Our target is a thiamine-binding protein domain-containing protein from Methylothermaceae.

Here is its sequence: MQIQVEFSIVPIGGDPHLARDIARCQQILLEHGLHVELHAMGTNIEGDWDTVMTAIRACHQALHQAGRPRLYGVLKIVSAGDGEKPFEDKVNRVQQFMVAGAD

And here is the antibody Fv we start from: VH: QVQLQQSGPRLVRPSQTLSLTCAISGDSISGGEDAWSWIRQSPSRGLEWLGRTLLIYEWSNKYAVSVESRITVNPDTSRNQFTLQLNSVTPEDTALYYCARGSQELGSPFVFDYWGQGTLVTVSS VL: QSALTQPASVSGSPGQSITISCTGTSSDIGGGKPVHWYQQHPDKAPKVLLYETNKRPSGVSSRFSGSKSGNTASLTISGLQAEDQADYHCQSVDSDYLTVFGGGTKLTVL

Folding the sequences together gives this model.
Amino acid sequence: MQIQVEFSIVPIGGDPHLARDIARCQQILLEHGLHVELHAMGTNIEGDWDTVMTAIRACHQALHQAGRPRLYGVLKIVSAGDGEKPFEDKVNRVQQFMVAGAD
Amino acid sequence: QVQLQQSGPRLVRPSQTLSLTCAISGDSISGGEDAWSWIRQSPSRGLEWLGRTLLIYEWSNKYAVSVESRITVNPDTSRNQFTLQLNSVTPEDTALYYCARGSQELGSPFVFDYWGQGTLVTVSS
Amino acid sequence: QSALTQPASVSGSPGQSITISCTGTSSDIGGGKPVHWYQQHPDKAPKVLLYETNKRPSGVSSRFSGSKSGNTASLTISGLQAEDQADYHCQSVDSDYLTVFGGGTKLTVL
Repeated sequence: MQIQVEFSIVPIGGDPHLARDIARCQQILLEHGLHVELHAMGTNIEGDWDTVMTAIRACHQALHQAGRPRLYGVLKIVSAGDGEKPFEDKVNRVQQFMVAGAD
Repeated sequence: QVQLQQSGPRLVRPSQTLSLTCAISGDSISGGEDAWSWIRQSPSRGLEWLGRTLLIYEWSNKYAVSVESRITVNPDTSRNQFTLQLNSVTPEDTALYYCARGSQELGSPFVFDYWGQGTLVTVSS
Repeated sequence: QSALTQPASVSGSPGQSITISCTGTSSDIGGGKPVHWYQQHPDKAPKVLLYETNKRPSGVSSRFSGSKSGNTASLTISGLQAEDQADYHCQSVDSDYLTVFGGGTKLTVL
């Protein structure tokens, strides 16, 4: 089942500088063959349900192994039933209305 | 425009090491979150992925199980190129060898959007 | 042997539709792994035709479409044209996310 996920992962306690943690997760997600887009509030992921969840677990495991004892994670999930259209690029769609709506 | 230019010998003796180089122009081997792969093609086996090098957080190399004991893929950021080294070759390693970029622009380093010109390598005495 | 099974050859006449199959296992195609397709003309490197089962890169004709069911992915070429005569390769990843290819299919336009 194809899904879109907004994924965030935040260490609780310890060093507040997250760039290495985020870069490590980015690599793990891409190595699982997922379509990913990093943004300021998290990472957008598109892929198969089982693959996405496997990769997210691998991110948690990697950060724990790197010395992060506790992690807070949030997942927002969109799923679509059989026969639904592919997920749309919402940013591009909004931008089209910004130009056209000025008419 | 991304271009991959291959170089290396076309004839290699059995038991020797096959070495090929892929020079990259129009893109950087580092900092782009792309994977850089070697793929070979033969009439009997079709396309066969051999291995890749990838840099996002740290260099990560992965190799096909069939060759993992004999293969090394090395990035060279100073020359903007990467190499294939395949040890202990046999006539079964005779193939057309390609380098290829796996593109994050299509959302995955496993989608090969740019390929080198190909190098036909014959392993023969 | 190739990890993914394709027919060795298929043929069709101009204007017809043809389908090329790519069959894997529950560990790759059947396990939700991505499927990609490449077109390769003689003496040329392969070119991305479809990615993620059915997505077309810019510049690829809508005559090329893809689907997946169970362990099998399919490439369909509608309105067959002479320039479609080429080799077609499918690709996925295995359970360790290592790249695997099909054996390739030679399409002949009659």

Every structure and binding outcome that follows is a computed prediction, not a measurement.

Round one makes three substitutions, H:E33L, H:S60N and H:Q104D, and the variant is predicted to bind far worse than the template. By the template I mean the best design so far; H: and L: mark the binder's heavy and light chains, each numbered sequentially, and target residues have no prefix. In the template, H:S60 hydrogen-bonds to E31, H:E33 grazes Q26 and L30, and H:Q104 just reaches L30. The variant cannot be placed on the target with confidence, so we have no new contacts to explain the loss. We keep the starting design.

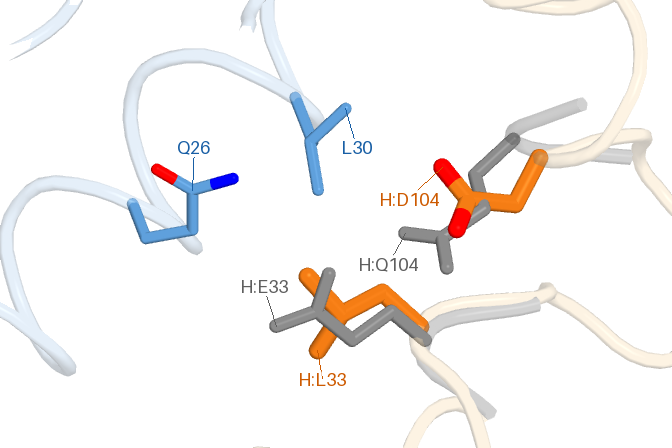
H:E33L and H:Q104D are laid onto the template's pose near Q26 and L30, with old side chains gray, new ones orange and target residues blue. Each close-up shows one of several predicted models, with close polar atoms joined by dashes; the discussion ignores those that don't recur across predictions.

Round two pairs H:R52V with H:S60H, and the modelled complex is far weaker than the template's. Both original residues engage E31, H:R52 through a salt bridge and H:S60 through a hydrogen bond. Valine has no charge to offer a carboxylate, and histidine needs more room than serine. Disturbing both partners together may be the trouble, but the variant has no reliable pose in which to check. The template stays.

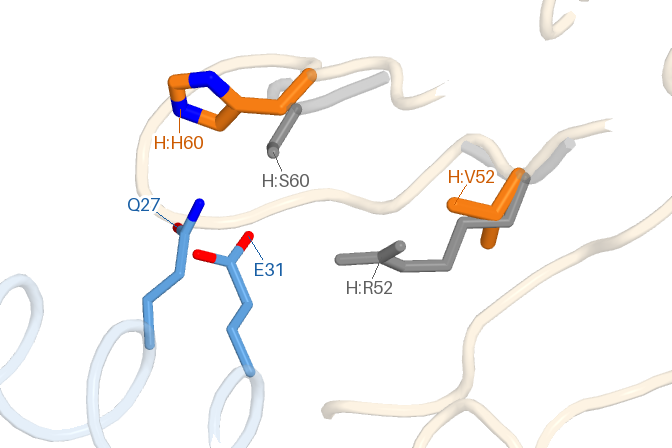
H:R52V and H:S60H are overlaid on the template's pose, with Q27 and E31.

In round three we evaluate H:P109Y with L:Y97S, which hurts predicted binding badly. In the template, H:P109 rests against L30, and the ring of L:Y97 lies against H32 and T51. So we are adding bulk at one contact and stripping it from another. Either could be costly, and the variant's placement is too uncertain to tell us which. Neither is kept.

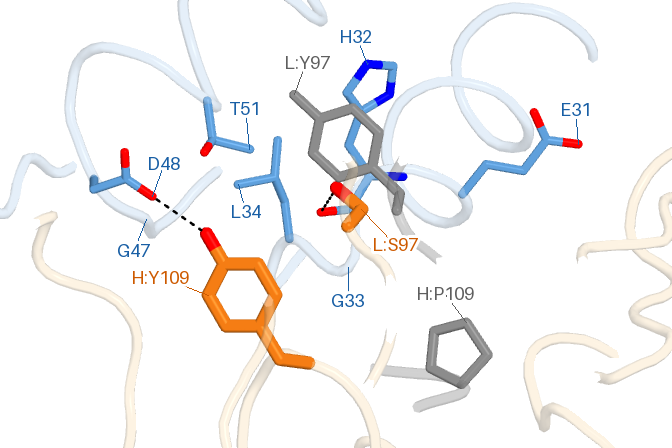
H:P109Y and L:Y97S are shown with E31, H32, G33, L34, G47, D48 and T51.

Round four combines H:E33R, H:S60G, H:G107N and L:P34A. According to the prediction, this variant binds far worse than the template, and it has no trustworthy pose. It reverses a charge near Q26 and L30, removes the hydroxyl that bonds to E31, and replaces a proline that skims G33. It also puts a side chain on H:G107, which brushes past L30, L34, H35 and V36, where space may be short. We leave all four behind.

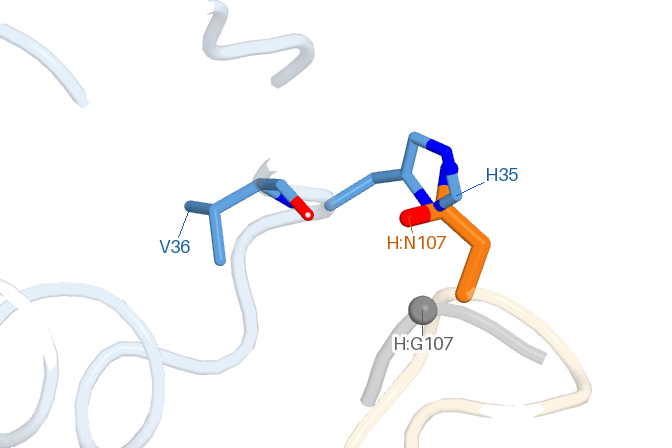
H:G107N is superimposed on the template's pose beside H35 and V36.

Round five brings H:I56L, H:E58N and H:G107L, and the complex is predicted to hold far less tightly. In the template, H:I56 sits against Q26, Q27 and L30 on a target helix, while H:E58 bonds to Q27 through its backbone. Asparagine could in principle keep a backbone bond, so we might suspect the reshaped side chain at H:56 or the bulk at H:107. Without a dependable pose that remains a guess. The template is unchanged.

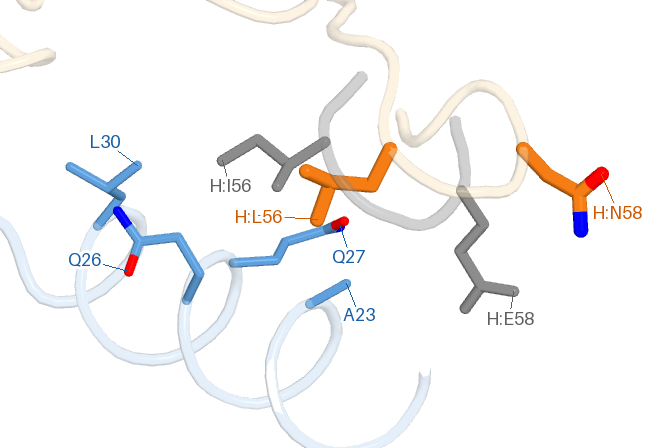
H:I56L and H:E58N are laid onto the template's pose, with A23, Q26, Q27 and L30.

Round six tests H:E33Y, H:L54N, H:I56N and H:G107L, which together do great harm to computed binding. H:L54, which leans on E31, and H:I56, which covers part of the helix, both become polar asparagines, and the glycine again becomes leucine. Losing nonpolar surface beside L30 is a plausible cost, but no convincing complex emerges, and we cannot blame any one substitution. The set is dropped.

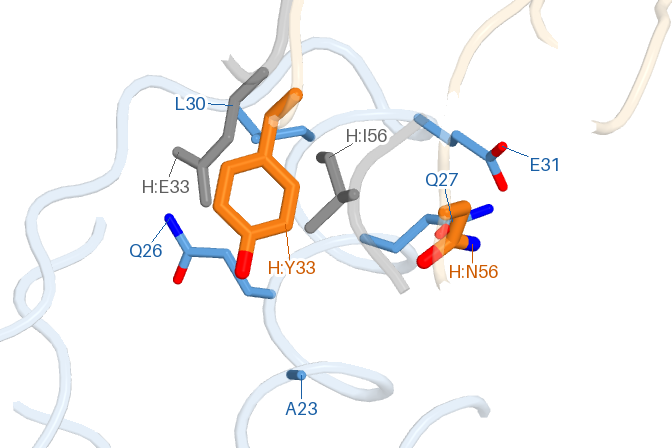
H:E33Y and H:I56N are overlaid on the template's pose, with A23, Q26, Q27, L30 and E31.

Round seven tries H:L54H, H:I56L and H:L106Y, and the prediction has this variant binding worse than the template. H:H54 now hydrogen-bonds to E31 and touches L30. H:Y106 makes a backbone hydrogen bond to H35, which the leucine hardly reached. Meanwhile H:L56 keeps Q26 and Q27 but loses L30. Perhaps isoleucine's branching fits this helix better; in any case, new hydrogen bonds do not guarantee a better design. We stay with the template.

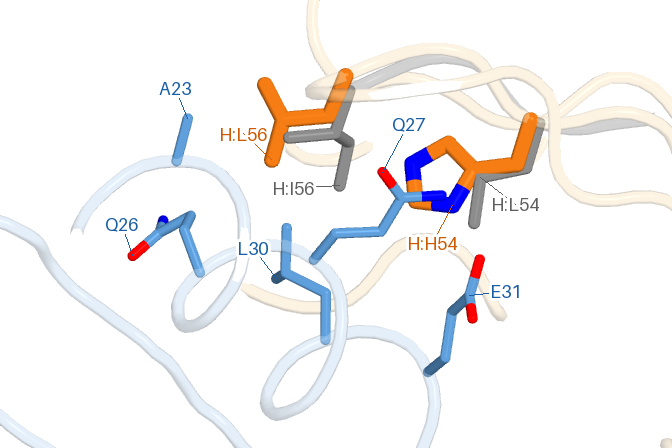
H:L54H and H:I56L appear with A23, Q26, Q27, L30 and E31.

Round eight pairs H:A35F with H:F110L, and the modelled complex binds more tightly than the template's. H:A35 has no lasting contact with the target, whereas phenylalanine there reaches L30 and E31. At H:110, the smaller leucine gives up E31 and stays against G33. Elsewhere, H:L54 picks up Q27, and H:Q104 gains hydrogen bonds to H35 and the backbone of V36. My reading is that moving the aromatic ring from one loop to another covers L30 and lets CDR-H3 settle against the target's strand, though the credit belongs to the pair. This becomes the template.

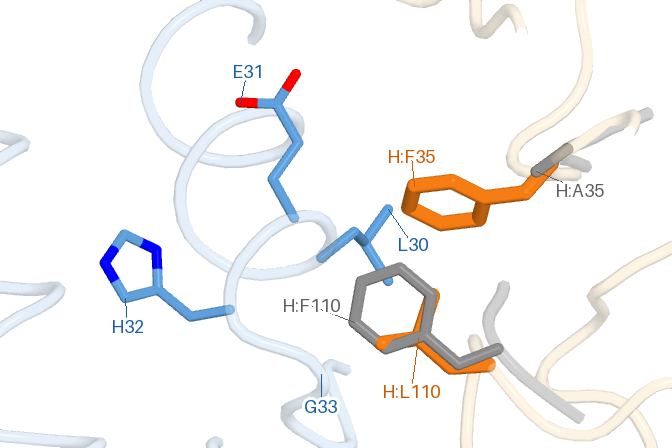
H:A35F and H:F110L appear with L30, E31, H32 and G33.

In round nine we evaluate H:E33Y, H:D34Q, H:F112L and L:G31N, which help predicted binding. In the current template, H:E33 already hydrogen-bonds to Q26 and lies against L30. Tyrosine does both and extends to V36, and its ring probably suits those nonpolar neighbours better than a carboxylate does. Positions H:34 and H:112 make no consistent contact before or after, and L:N31 only brushes D48 and D50.

Around them, H:L54 shifts from E31 to L30, H:Q104 settles against H35, and H:S108 bonds to the backbone of G33. Notice that E31 also loses its contact with H:F35 and its salt bridge with H:R52, so this design can evidently spare that bridge. All four substitutions go forward, including the tyrosine we discarded in different company in round six.

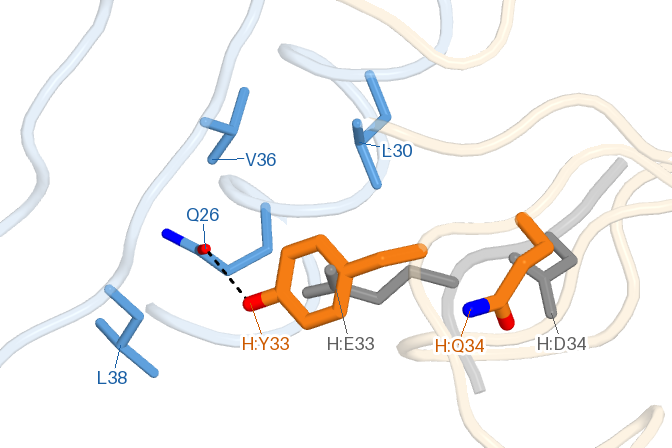
H:E33Y and H:D34Q are shown with Q26, L30, V36 and L38.

Round ten makes H:L54S, H:I56Y and H:S60Y. According to the prediction, the variant binds worse than the template. Serine at H:54 lets go of L30, and tyrosine at H:56 keeps Q27 and L30 but loses Q26. H:Y60 trades the hydrogen bond to E31 for contact with R24 and Q27. Nearby, H:Y57 loses its hold on R24 and its backbone bond to Q27, which suggests the new rings crowd it. Some contacts are gained, including a salt bridge from H:E58 to R20, but apparently too little to compensate. The template stands.

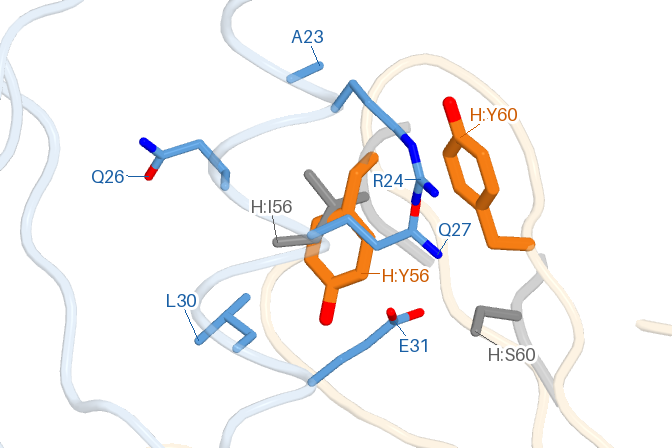
H:I56Y and H:S60Y are shown with A23, R24, Q26, Q27, L30 and E31.

Round eleven brings H:Y33W, H:Q104A and H:S108Q, and the computed complex is far weaker than the template's. Tryptophan at H:33, for all its size, keeps none of the tyrosine's contacts with Q26, L30 and V36. Alanine at H:104 loses L30, H35 and the hydrogen bond to the V36 backbone. H:Q108 still bonds to the backbone of G33, so the other two are likelier causes. H:G107 moves its backbone bond from H35 to V36, and L:E52 takes up H35, without rescuing the design. We keep none of this.

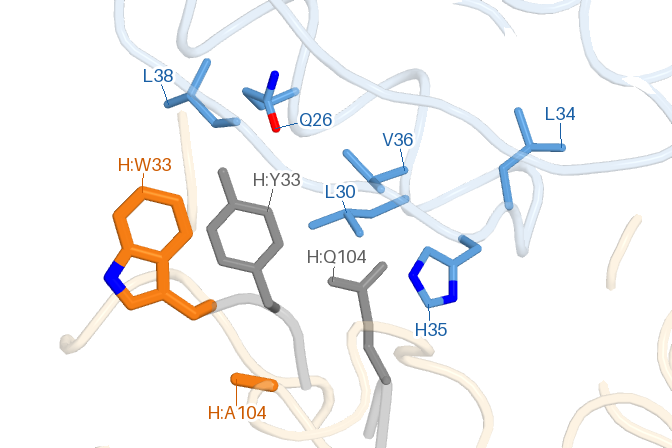
H:Y33W and H:Q104A appear with Q26, L30, L34, H35, V36 and L38.

Round twelve tests H:W59G, H:P109L and L:T53V, which improve predicted binding. Leucine at H:109 rests on L30, as the proline does in the template. H:G59 just grazes Q27, where the tryptophan has no stable contact, and L:53 stays out of the interface. H:S60 gains contact with Q27, while H:Y33 loses V36, H:F35 eases off L30 and H:I56 loses Q26. These contacts do not really explain the gain. Removing a proline and a bulky tryptophan may let the loops sit more comfortably, but that is conjecture. The variant becomes our template.

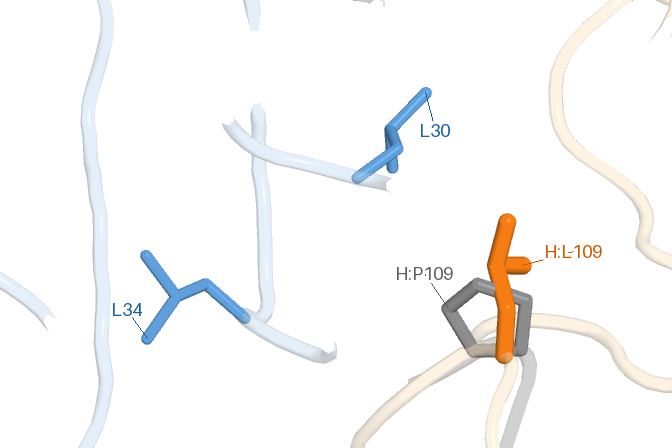
H:P109L is shown beside L30 and L34.

Round thirteen pairs H:Y33F with H:L109F, and the variant is predicted to bind far worse than the template. Without its hydroxyl, the ring at H:33 loses the hydrogen bond to Q26 and only skims L30. H:F109 still lies against L30. The visible loss points to the hydroxyl as an anchor for the ring, although the extra bulk at H:109 could contribute too. We retain the tyrosine and the leucine.

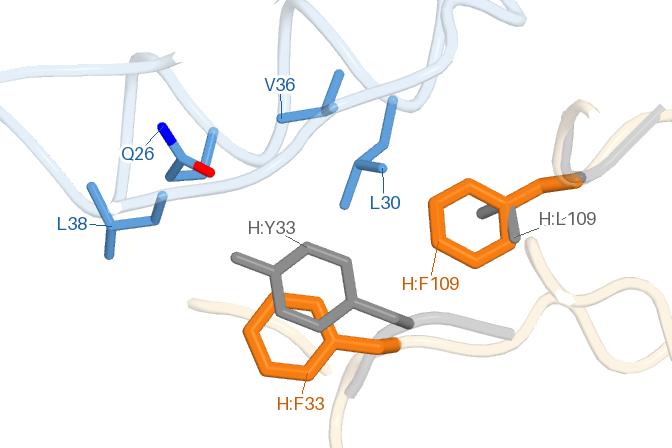
H:Y33F and H:L109F appear with Q26, L30, V36 and L38.

Round fourteen combines H:Y33F, H:F35R and L:Y97F, and the complex is expected to hold far less tightly. Again we remove the hydroxyl that bonds to Q26, along with the one on the tyrosine facing H32 and T51. We also put a charge where H:F35 lightly touches L30 and E31. Arginine might pair with E31, but it would be a poor neighbour for L30, and the pose is too uncertain to show either. The template stays.

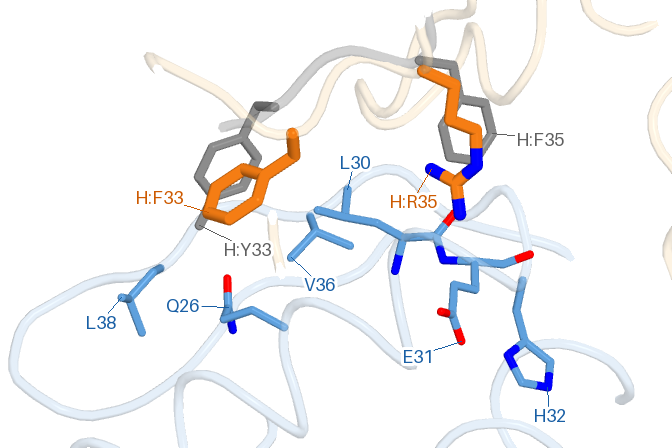
H:Y33F and H:F35R are laid onto the template's pose, with Q26, L30, E31, H32, V36 and L38.

In round fifteen we evaluate H:Y57V, H:S60N and H:Q104Y, which hurt predicted binding. H:Y57 spans R20, A23 and R24 and hydrogen-bonds to R24, whereas valine touches only Q27. H:N60 preserves the bond to E31. H:Y104 lies against L34 and H35, bonding to the backbone of L34 instead of V36. The whole binder shifts: H:F35 gains E31 and H:L109 gains G33, but H:Y33 loses its bond to Q26, H:I56 loses Q27, and H:G107 loses its bond to H35. Shrinking one side of the interface while enlarging another may be what moves it. These substitutions are dropped.

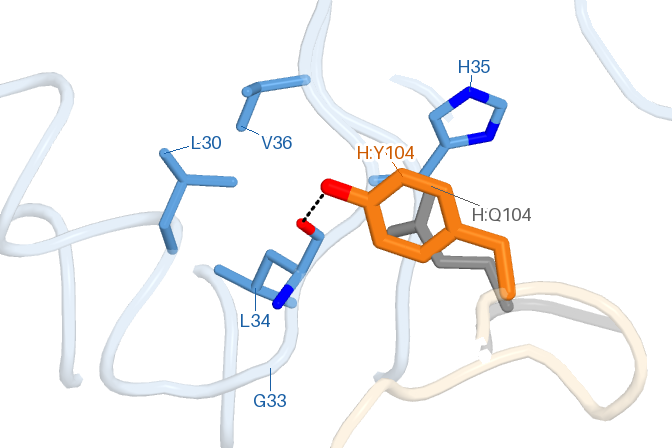
H:Q104Y is shown with L30, G33, L34, H35 and V36, with the template laid onto the variant's pose.

So our best design is the one from round twelve, with a confidently modelled interface and predicted binding far better than at the start. It carries H:E33Y, H:D34Q, H:A35F, H:W59G, H:P109L, H:F110L, H:F112L, L:G31N and L:T53V.

Here is its sequence: VH: QVQLQQSGPRLVRPSQTLSLTCAISGDSISGGYQFWSWIRQSPSRGLEWLGRTLLIYEGSNKYAVSVESRITVNPDTSRNQFTLQLNSVTPEDTALYYCARGSQELGSLLVLDYWGQGTLVTVSS VL: QSALTQPASVSGSPGQSITISCTGTSSDIGNGKPVHWYQQHPDKAPKVLLYEVNKRPSGVSSRFSGSKSGNTASLTISGLQAEDQADYHCQSVDSDYLTVFGGGTKLTVL

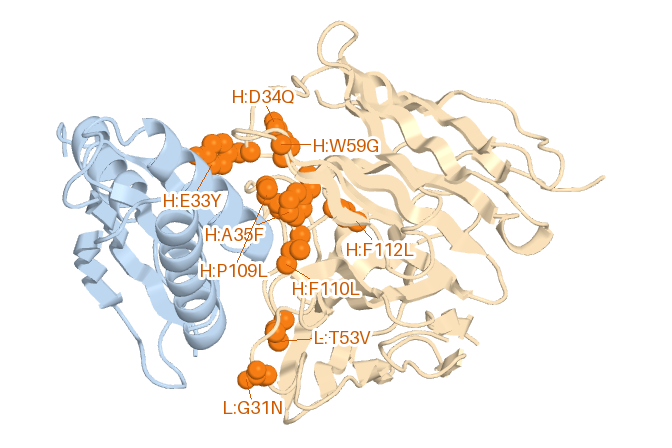
The whole final complex shows the target in pale blue and the binder in pale orange, with side chains that differ from the start as orange spheres.

What does this target want, then? Substitutions always come in groups here, so each preference is an inference. The predictions favor nonpolar cover around L30, from isoleucine at H:56, leucine at H:109 and a tyrosine at H:33 whose hydroxyl reaches Q26. They favor phenylalanine at H:35 together with leucine at H:110, beside G33. Along the helix, they favor tyrosine at H:57 across R20, A23 and R24, a small hydrogen-bonding serine at H:60 for E31, and tyrosine at L:97 against H32 and T51. From G33 to V36, they favor hydrogen bonds involving backbone atoms, made by glutamine at H:104, glycine at H:107 and serine at H:108.

The predictions disfavor designs that swap the H:33 tyrosine for another aromatic, put an aromatic ring at H:109, give H:107 a side chain, or replace H:I56, H:Y57, H:S60, H:Q104 or L:Y97. An added salt bridge is no assurance of progress; what they favor is a close fit around L30, bordered by well-placed hydrogen bonds from uncharged residues.